The target is the helicase ATP-binding domain of the dengue virus type 1 genome polyprotein.

Target sequence: DEVFKKRNLTIMDLHPGSGKTRRYLPAIVREAIKRKLRTLILAPTRVVASEMAEALKGMPIRYQTTAVKSEHTGREIVDLMCHATFTMRLLSPVRVPNYNMIIMDEAHFTDPASIAARGYISTRVGMGEAAAIFMTATPPGSVEAFPQSNAVIQDEE

Starting minibinder sequence: DSEREKAIQDLANAVISYLRKLIRKNKNKKDKKELRKLLKEFIKLMKELMKPESKEEKEEIIEEIEKLFEKMSKAIKKIKKKKKKENN

This is the structural model for those sequences.
Amino acid sequence: DEVFKKRNLTIMDLHPGSGKTRRYLPAIVREAIKRKLRTLILAPTRVVASEMAEALKGMPIRYQTTAVKSEHTGREIVDLMCHATFTMRLLSPVRVPNYNMIIMDEAHFTDPASIAARGYISTRVGMGEAAAIFMTATPPGSVEAFPQSNAVIQDEE
Amino acid sequence: DSEREKAIQDLANAVISYLRKLIRKNKNKKDKKELRKLLKEFIKLMKELMKPESKEEKEEIIEEIEKLFEKMSKAIKKIKKKKKKENN
């Protein structure tokens, strides 16, 4: 419940292969849709976007990447795009929806577009306008790279 | 309009803050100089983007920013590779 609350920034610090895309992402998206949250999913690459599309098959998601072939009804409240696509849209005169929930995969990426997107998202969460989940597969201690987080979920099997 | 300007400022501040941190921690004078050049150009382009100019001019500035992001990405990756070698 608190993951979806405004002002909440959650870090999912999970090792590669832990099922973050196949297990956790669909569950999070399903709940966000149930809560009617305008949701953004950010993939680091076109390849990851395709993997996400397979994991989210059958869900009403507006894919804004050529890496995924999809038909849209126009009623989708979840958008999926790459980090750089989002950053460039924020810089352009095109209006970007006020997303209530943002899920950023590979939030630790140090590409400038990814850093810019992360900074924007962190600010929106701090202003109480959105909730966010930053997913990362980094060594222990990666939580300290995201000092504004309210909660941390790590691998504990 | 003012919401877009705030968003752009927040994006810029995140990138500027990261580059300044990287410059401060880097011991290589050539790498520092390259990063400072890229940072200076980024600040200039972001200031130009904030001016009330035509859509065509803004699109040209955005294209320059995109190219600059590619240069920054290459520079950052090079510095990270050097750090891994020095730590080993």

All structures and effects on binding here are computational predictions, not measurements.

Step 1 makes the binder changes A7L/E66A. Ala7, in helix 1, rests against target Tyr120, and Glu66, in helix 3, lies against target Met88. With these changes, the complex is predicted to hold about as well as before, so the starting design remains the parent sequence, the best so far and the one each step builds on. Leu7 also reaches target Thr123, but binder Asp10 loses that contact, and Ala66 only grazes Met88. Gains and losses may cancel.

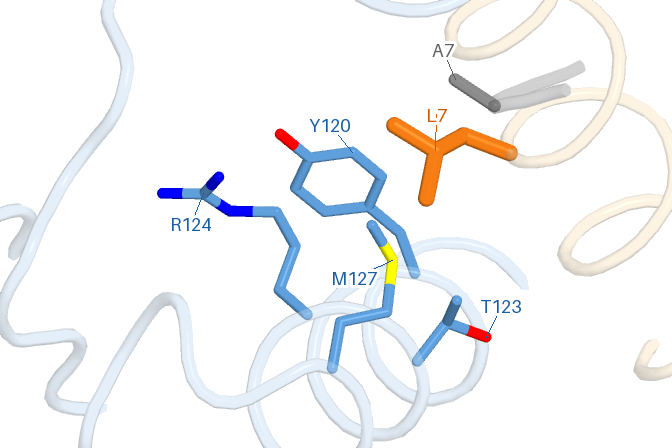
A7L is shown with the old side chain in gray, the new one in orange, and target Tyr120, Thr123, Arg124 and Met127 in blue. Here and below, any dashes link polar atoms that lie close in one sampled model; the text follows the consensus of the predictions, so the two can differ.

Step 2 tries E3R/E66Q/I76A. Glu3 has no steady partner, Glu66 touches target Met88, and Ile76 brushes target Thr110 and Pro112. The sequence containing these changes is predicted to bind more loosely and is dropped. Gln66 keeps its contact, while Ala76 falls out of reach. Arg3 forms a salt bridge with target Glu129 but sits near the positive target Arg124. Charge repulsion or the shorter side chain at 76 could be responsible.

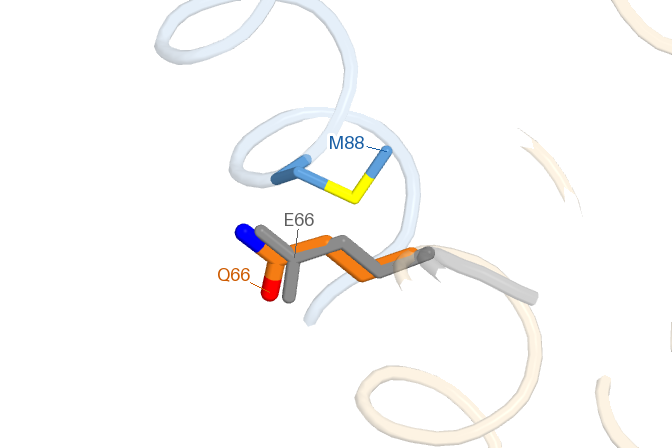
E66Q is shown beside target Met88.

Step 3 is E3Q/A14V/Y18H, all in helix 1. Glu3 makes no lasting contact, Ala14 skims target Ile115 and Gly119, and Tyr18 lies against target Thr110 and Ile115. In the prediction, this variant engages the target less strongly than the parent sequence. Gln3 stays unpaired, Val14 and His18 both meet Ile115, and His18 hydrogen-bonds to the Thr110 backbone, while binder Asp10 leaves target Thr123. The new contacts may not repay the loss of the larger tyrosine ring, though no change is isolated.

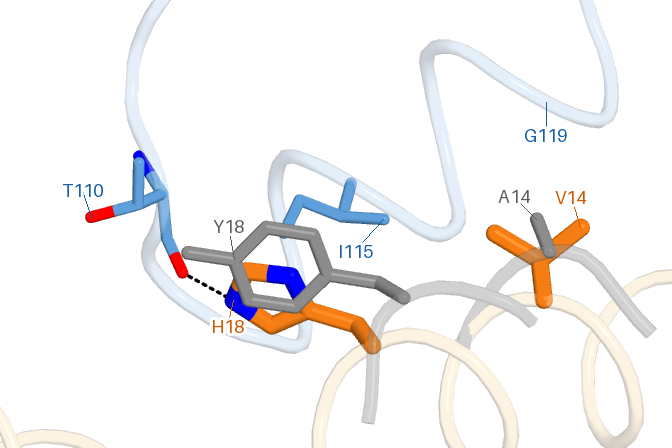
Y18H and A14V are shown with target Thr110, Ile115 and Gly119.

Step 4 makes the single change I65K in helix 3, where Ile65 sits against target Leu91. The predicted consequence is greatly weakened binding. No reliable bound arrangement emerges, so there are no new contacts to read. Lysine probably brings a charge into a nonpolar contact, where shedding its water is costly.

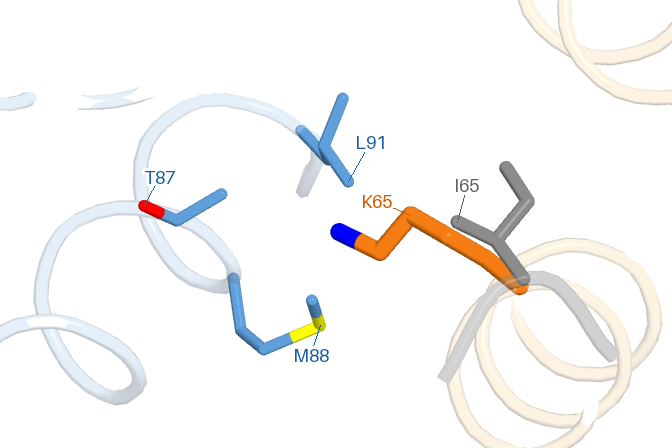
I65K, overlaid on the parent's pose, is shown with target Thr87, Met88 and Leu91.

Step 5 tries L11F/M72G. Leu11, in helix 1, nestles among target Leu90, Leu91, Ala116 and Tyr120, and Met72, in helix 3, touches target Pro112. Owing to this pair, the modelled complex weakens sharply, and the binder cannot be placed with confidence. Phenylalanine may be too bulky for the site, while glycine removes a side chain and tends to destabilize helices. Either could explain the loss.

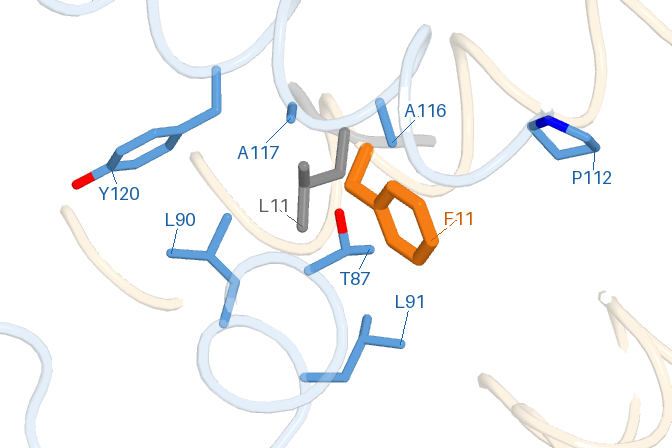
L11F is shown among target residues including Leu90, Leu91, Ala116 and Tyr120.

Step 6 is A7Y/L11R/I76M. Ala7 touches target Tyr120, Leu11 occupies the nonpolar patch around target Leu90 and Ala116, and Ile76 grazes target Thr110 and Pro112. This sequence is predicted to bind far more loosely, with no settled position on the target. Burying a charged arginine at 11 is a plausible cause, although a large tyrosine at 7 could also crowd the interface.

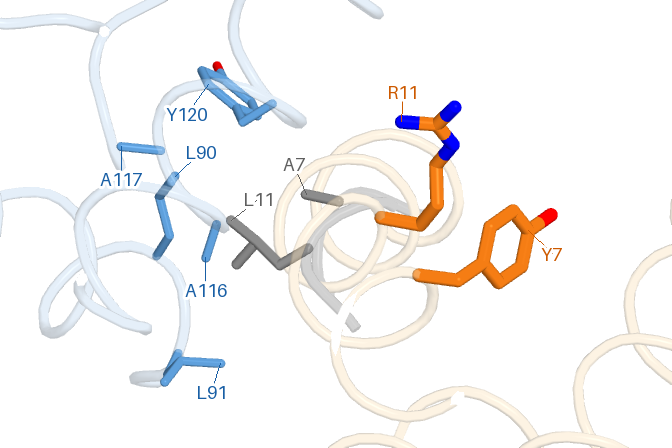
L11R and A7Y are shown with target Leu90, Leu91, Ala116, Ala117 and Tyr120.

Step 7 tries K6R/K58Q. Lys6, in helix 1, lies against target Met127, and Lys58, in helix 3, has no steady partner. The variant is predicted to engage the target more strongly and becomes the parent sequence. Arg6 keeps the Met127 contact and adds a salt bridge to target Glu129, while Gln58 settles against target Pro93. Arginine's longer reach probably allows the charge pairing, but either change may supply the gain.

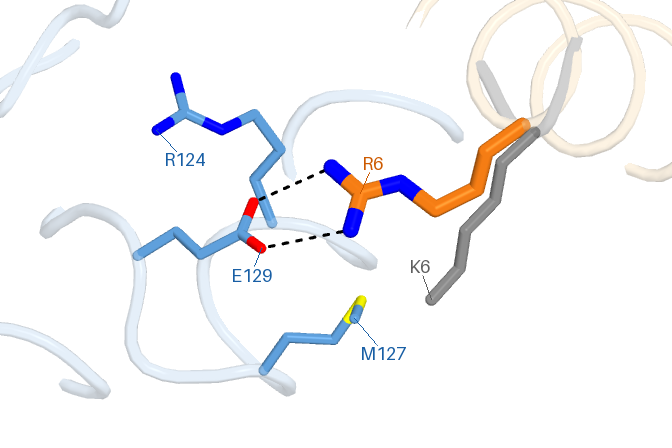
K6R is shown with target Arg124, Met127 and Glu129.

Step 8 makes D1V/L49I. Asp1, at the binder's tip, brushes target Arg95, and Leu49, in helix 2, rests on target Leu91. The computed consequence is roughly preserved binding, and the parent sequence stands. Val1 has no stable contact, Ile49 only skims Leu91, and binder Arg4 loses its packing against target Pro93. These small losses appear tolerable.

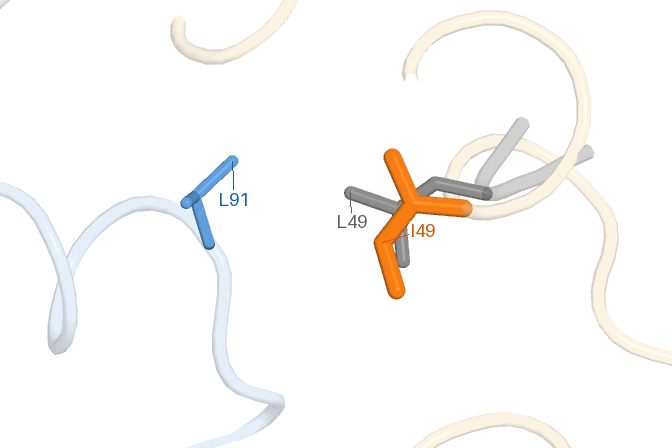
L49I is shown beside target Leu91.

Step 9 is V15Q/Y18H in helix 1. Val15 sits on target Ala116, and Tyr18 on target Thr110 and Ile115. Owing to these changes, the predicted complex weakens greatly and has no dependable geometry. His18 was part of a milder loss in step 3, so suspicion falls on the longer, polar glutamine facing a small nonpolar residue, although the two backgrounds differ.

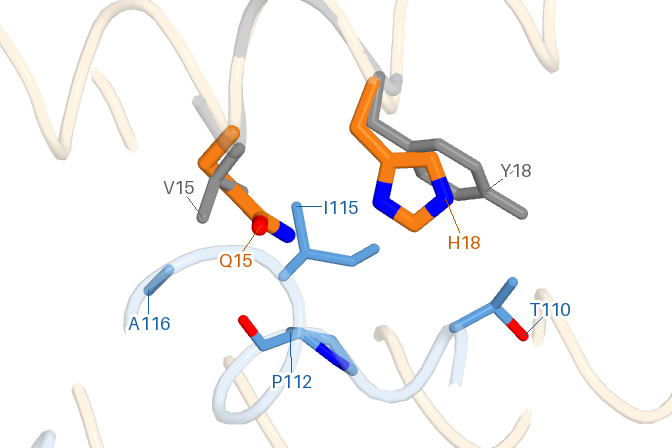
V15Q and Y18H, overlaid on the parent's pose, are shown with target Thr110, Pro112, Ile115 and Ala116.

Step 10 tries L49I/I65H, replacing two residues that both touch target Leu91. The sequence containing them is expected to bind more loosely. Both new side chains still reach Leu91, so the contacts alone do not explain the result. Because L49I was tolerated in step 8, the likelier cause is histidine, a more polar partner for leucine than isoleucine is.

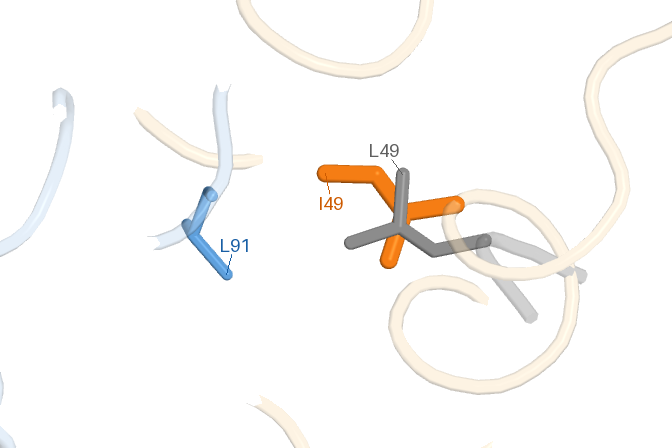
L49I is shown with target Leu91.

Step 11 makes R4K/M46L/L49G. Arg4, in helix 1, hydrogen-bonds to the backbone of target Leu91 and Ser92 and lies along Ser92 and Pro93. Met46 and Leu49, in helix 2, both touch target Leu91. The variant is predicted to engage far less strongly than the parent sequence, and its placement is uncertain. Lysine may fail to reproduce arginine's hydrogen bonds, and glycine may uncover Leu91 and loosen the helix. The three effects cannot be separated.

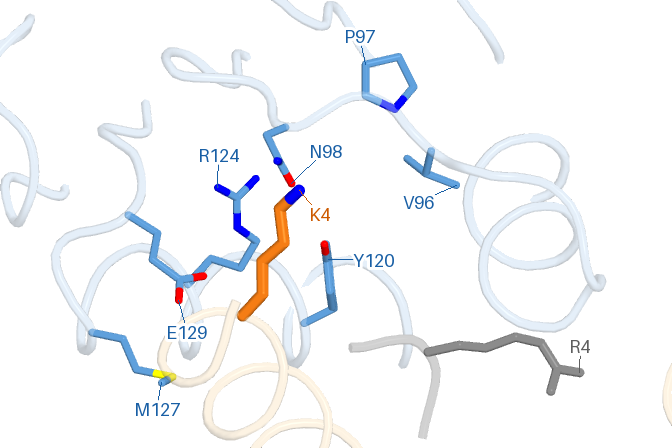
R4K, overlaid on the parent's pose, is shown with target residues including Val96, Pro97, Asn98 and Tyr120.

Step 12 is E3I/I65M/K80R. Glu3 grazes target Asn98, Ile65 meets target Leu91, and Lys80, in helix 3, hydrogen-bonds to target Thr110. The predicted consequence is much weaker binding, without a trustworthy bound structure. Every variant replacing Ile65 has lost ground, which suggests that its branched shape matters as well as its nonpolar character, but the other two changes may contribute.

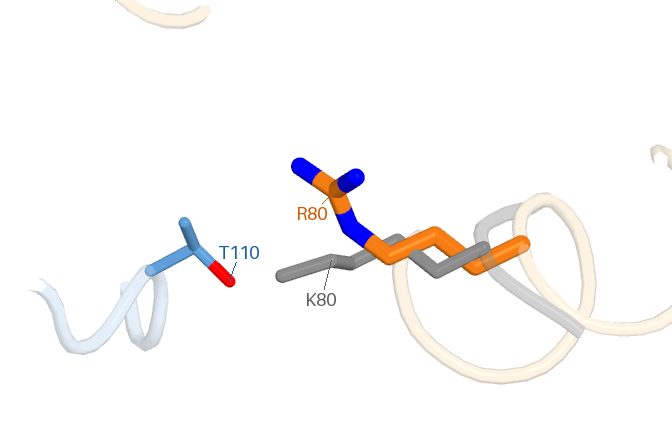
K80R, overlaid on the parent's pose, is shown beside target Thr110.

Step 13 makes the single change L11I. In the parent sequence, Leu11 touches target Leu90, Leu91 and Ala116. Owing to L11I, the modelled complex strengthens, and the change is carried forward. Ile11 has the same partners, so no new contact accounts for the gain. Branching closer to the backbone may fit this patch better at the same size and hydrophobicity.

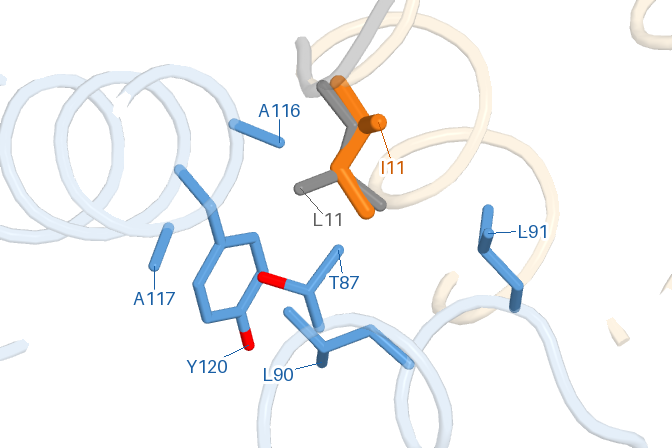
L11I is shown among target residues including Leu90, Leu91, Ala116 and Tyr120.

Step 14 tries D1S/D10I/E59Q. Asp10, in helix 1, lies against target Thr123, while Asp1 and Glu59 have no steady partners. This sequence is predicted to bind more tightly and becomes the parent sequence. Ile10 touches both Thr123 and target Tyr120, whereas Ser1 and Gln59 remain off the interface. A nonpolar side chain beside the aromatic ring is the likeliest explanation, though all three changes remove negative charge, which could also matter.

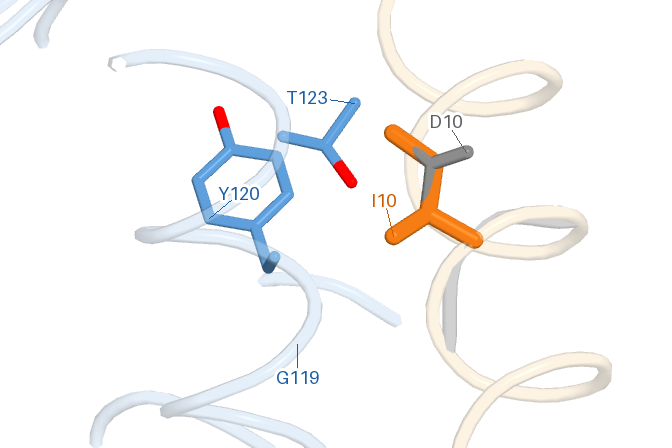
D10I is shown with target Gly119, Tyr120 and Thr123.

Step 15 is K21L/F69L. Lys21, in helix 1, forms a salt bridge with target Glu144, and Phe69, in helix 3, covers target Met88, Pro112 and Ala113. The variant is computed to engage about as strongly as the parent sequence and is not kept. Leu21 only brushes Glu144, and Leu69 only skims Met88 and Pro112, but binder Ile62 gains a contact with target Leu91. That gain may compensate, or the lost contacts may contribute little.

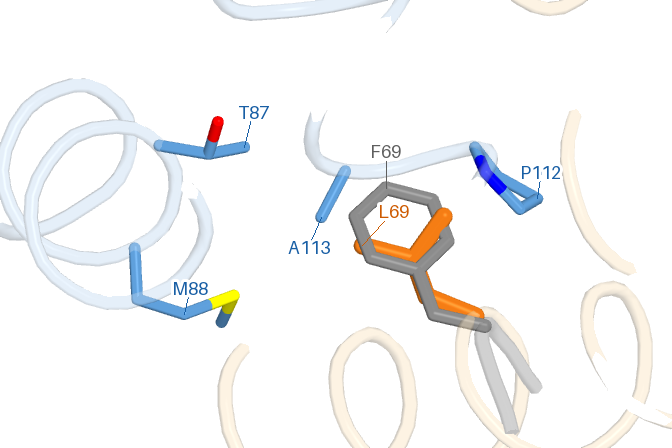
F69L is shown with target Thr87, Met88, Pro112 and Ala113.

Step 16 makes R4M/K21F/M72S. Arg4 hydrogen-bonds to the backbone of target Leu91 and Ser92, Lys21 pairs with target Glu144, and Met72 rests on target Pro112. The predicted consequence is severely weakened binding, with no clear docking position. Methionine's side chain cannot donate those hydrogen bonds, and serine offers proline little nonpolar surface. Since losing Lys21 was tolerated in step 15, positions 4 and 72 are the stronger suspects.

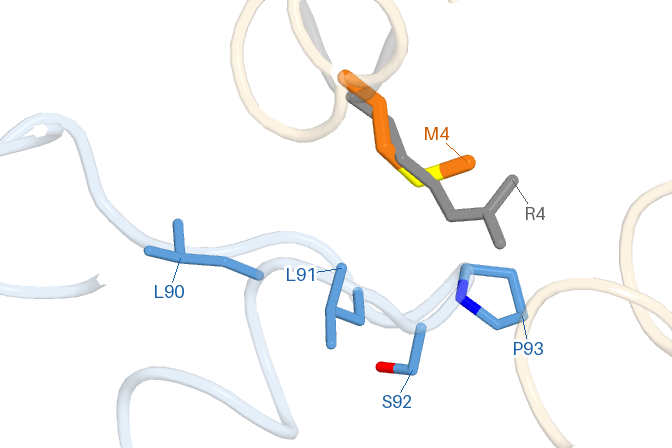
R4M is shown with target Leu90, Leu91, Ser92 and Pro93.

Step 17 tries I8W/I11L in helix 1. Ile8 touches target Leu91, and Ile11 touches target Leu90, Leu91 and Ala116. Owing to this pair, the complex is predicted to weaken. Trp8 lies against Leu91 and hydrogen-bonds to the Leu90 and Leu91 backbone, and Leu11 adds target Tyr120. However, binder Arg4 loses its bond to Leu91 and its packing against target Ser92, and binder Ala7 leaves Leu90. Undoing step 13 probably costs something, and the bulky tryptophan may displace its neighbors.

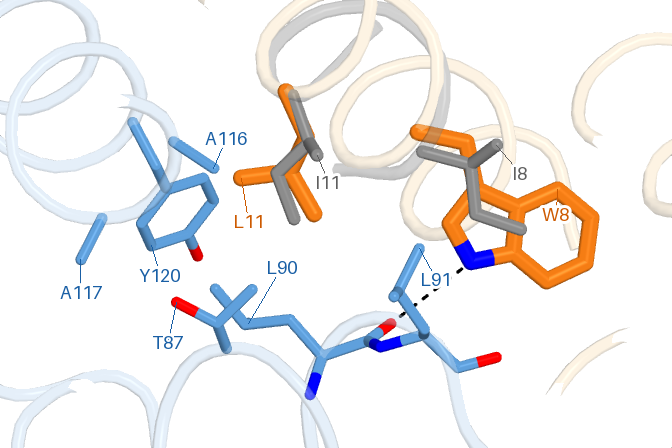
I11L and I8W are shown with target residues including Leu90, Leu91, Ala116 and Tyr120.

The best design overall is the parent sequence from step 14. It carries D1S/K6R/D10I/L11I/K58Q/E59Q, has a confidently modelled interface, and is predicted to bind far better than the start.

Final sequence: SSERERAIQIIANAVISYLRKLIRKNKNKKDKKELRKLLKEFIKLMKELMKPESKEEQQEIIEEIEKLFEKMSKAIKKIKKKKKKENN

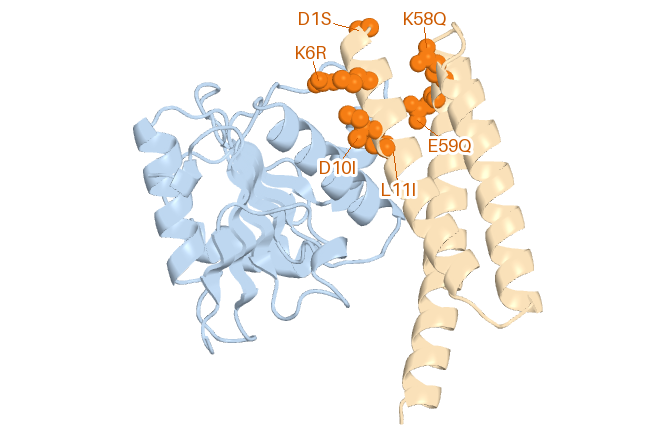
The final complex is shown with the target in pale blue, the binder in pale orange, and side chains that differ from the start as orange spheres.

The predictions favor a binder that covers the target's nonpolar surface at Leu90, Leu91, Ala116 and Tyr120 with aliphatic side chains. Binder helix 1 supplies Ala7, Ile8, Ile10, Ile11 and Val15, while Leu49 and Ile65 close around target Leu91 from the other helices. The cleanest evidence is for isoleucine over leucine at 11 and over lysine at 65. The case for isoleucine at 10 comes from a combined change.

Around this core, the predictions favor binder Arg4 bonding to the target backbone, Arg6 pairing with target Glu129, Tyr18 against target Thr110 and Ile115, and Met72 against target Pro112, although none is tested alone. Binder positions 1, 21, 66 and 69 appear more forgiving.

The changes to avoid, judging mostly from combined steps, are charged or polar side chains at binder positions 11, 15 and 65, large aromatics at 8 and 11, very small residues at 49 and 72, and replacement of Arg4 or Ile65. An added hydrogen bond or salt bridge does not by itself ensure better predicted binding, and a close nonpolar fit appears to be the safer guide.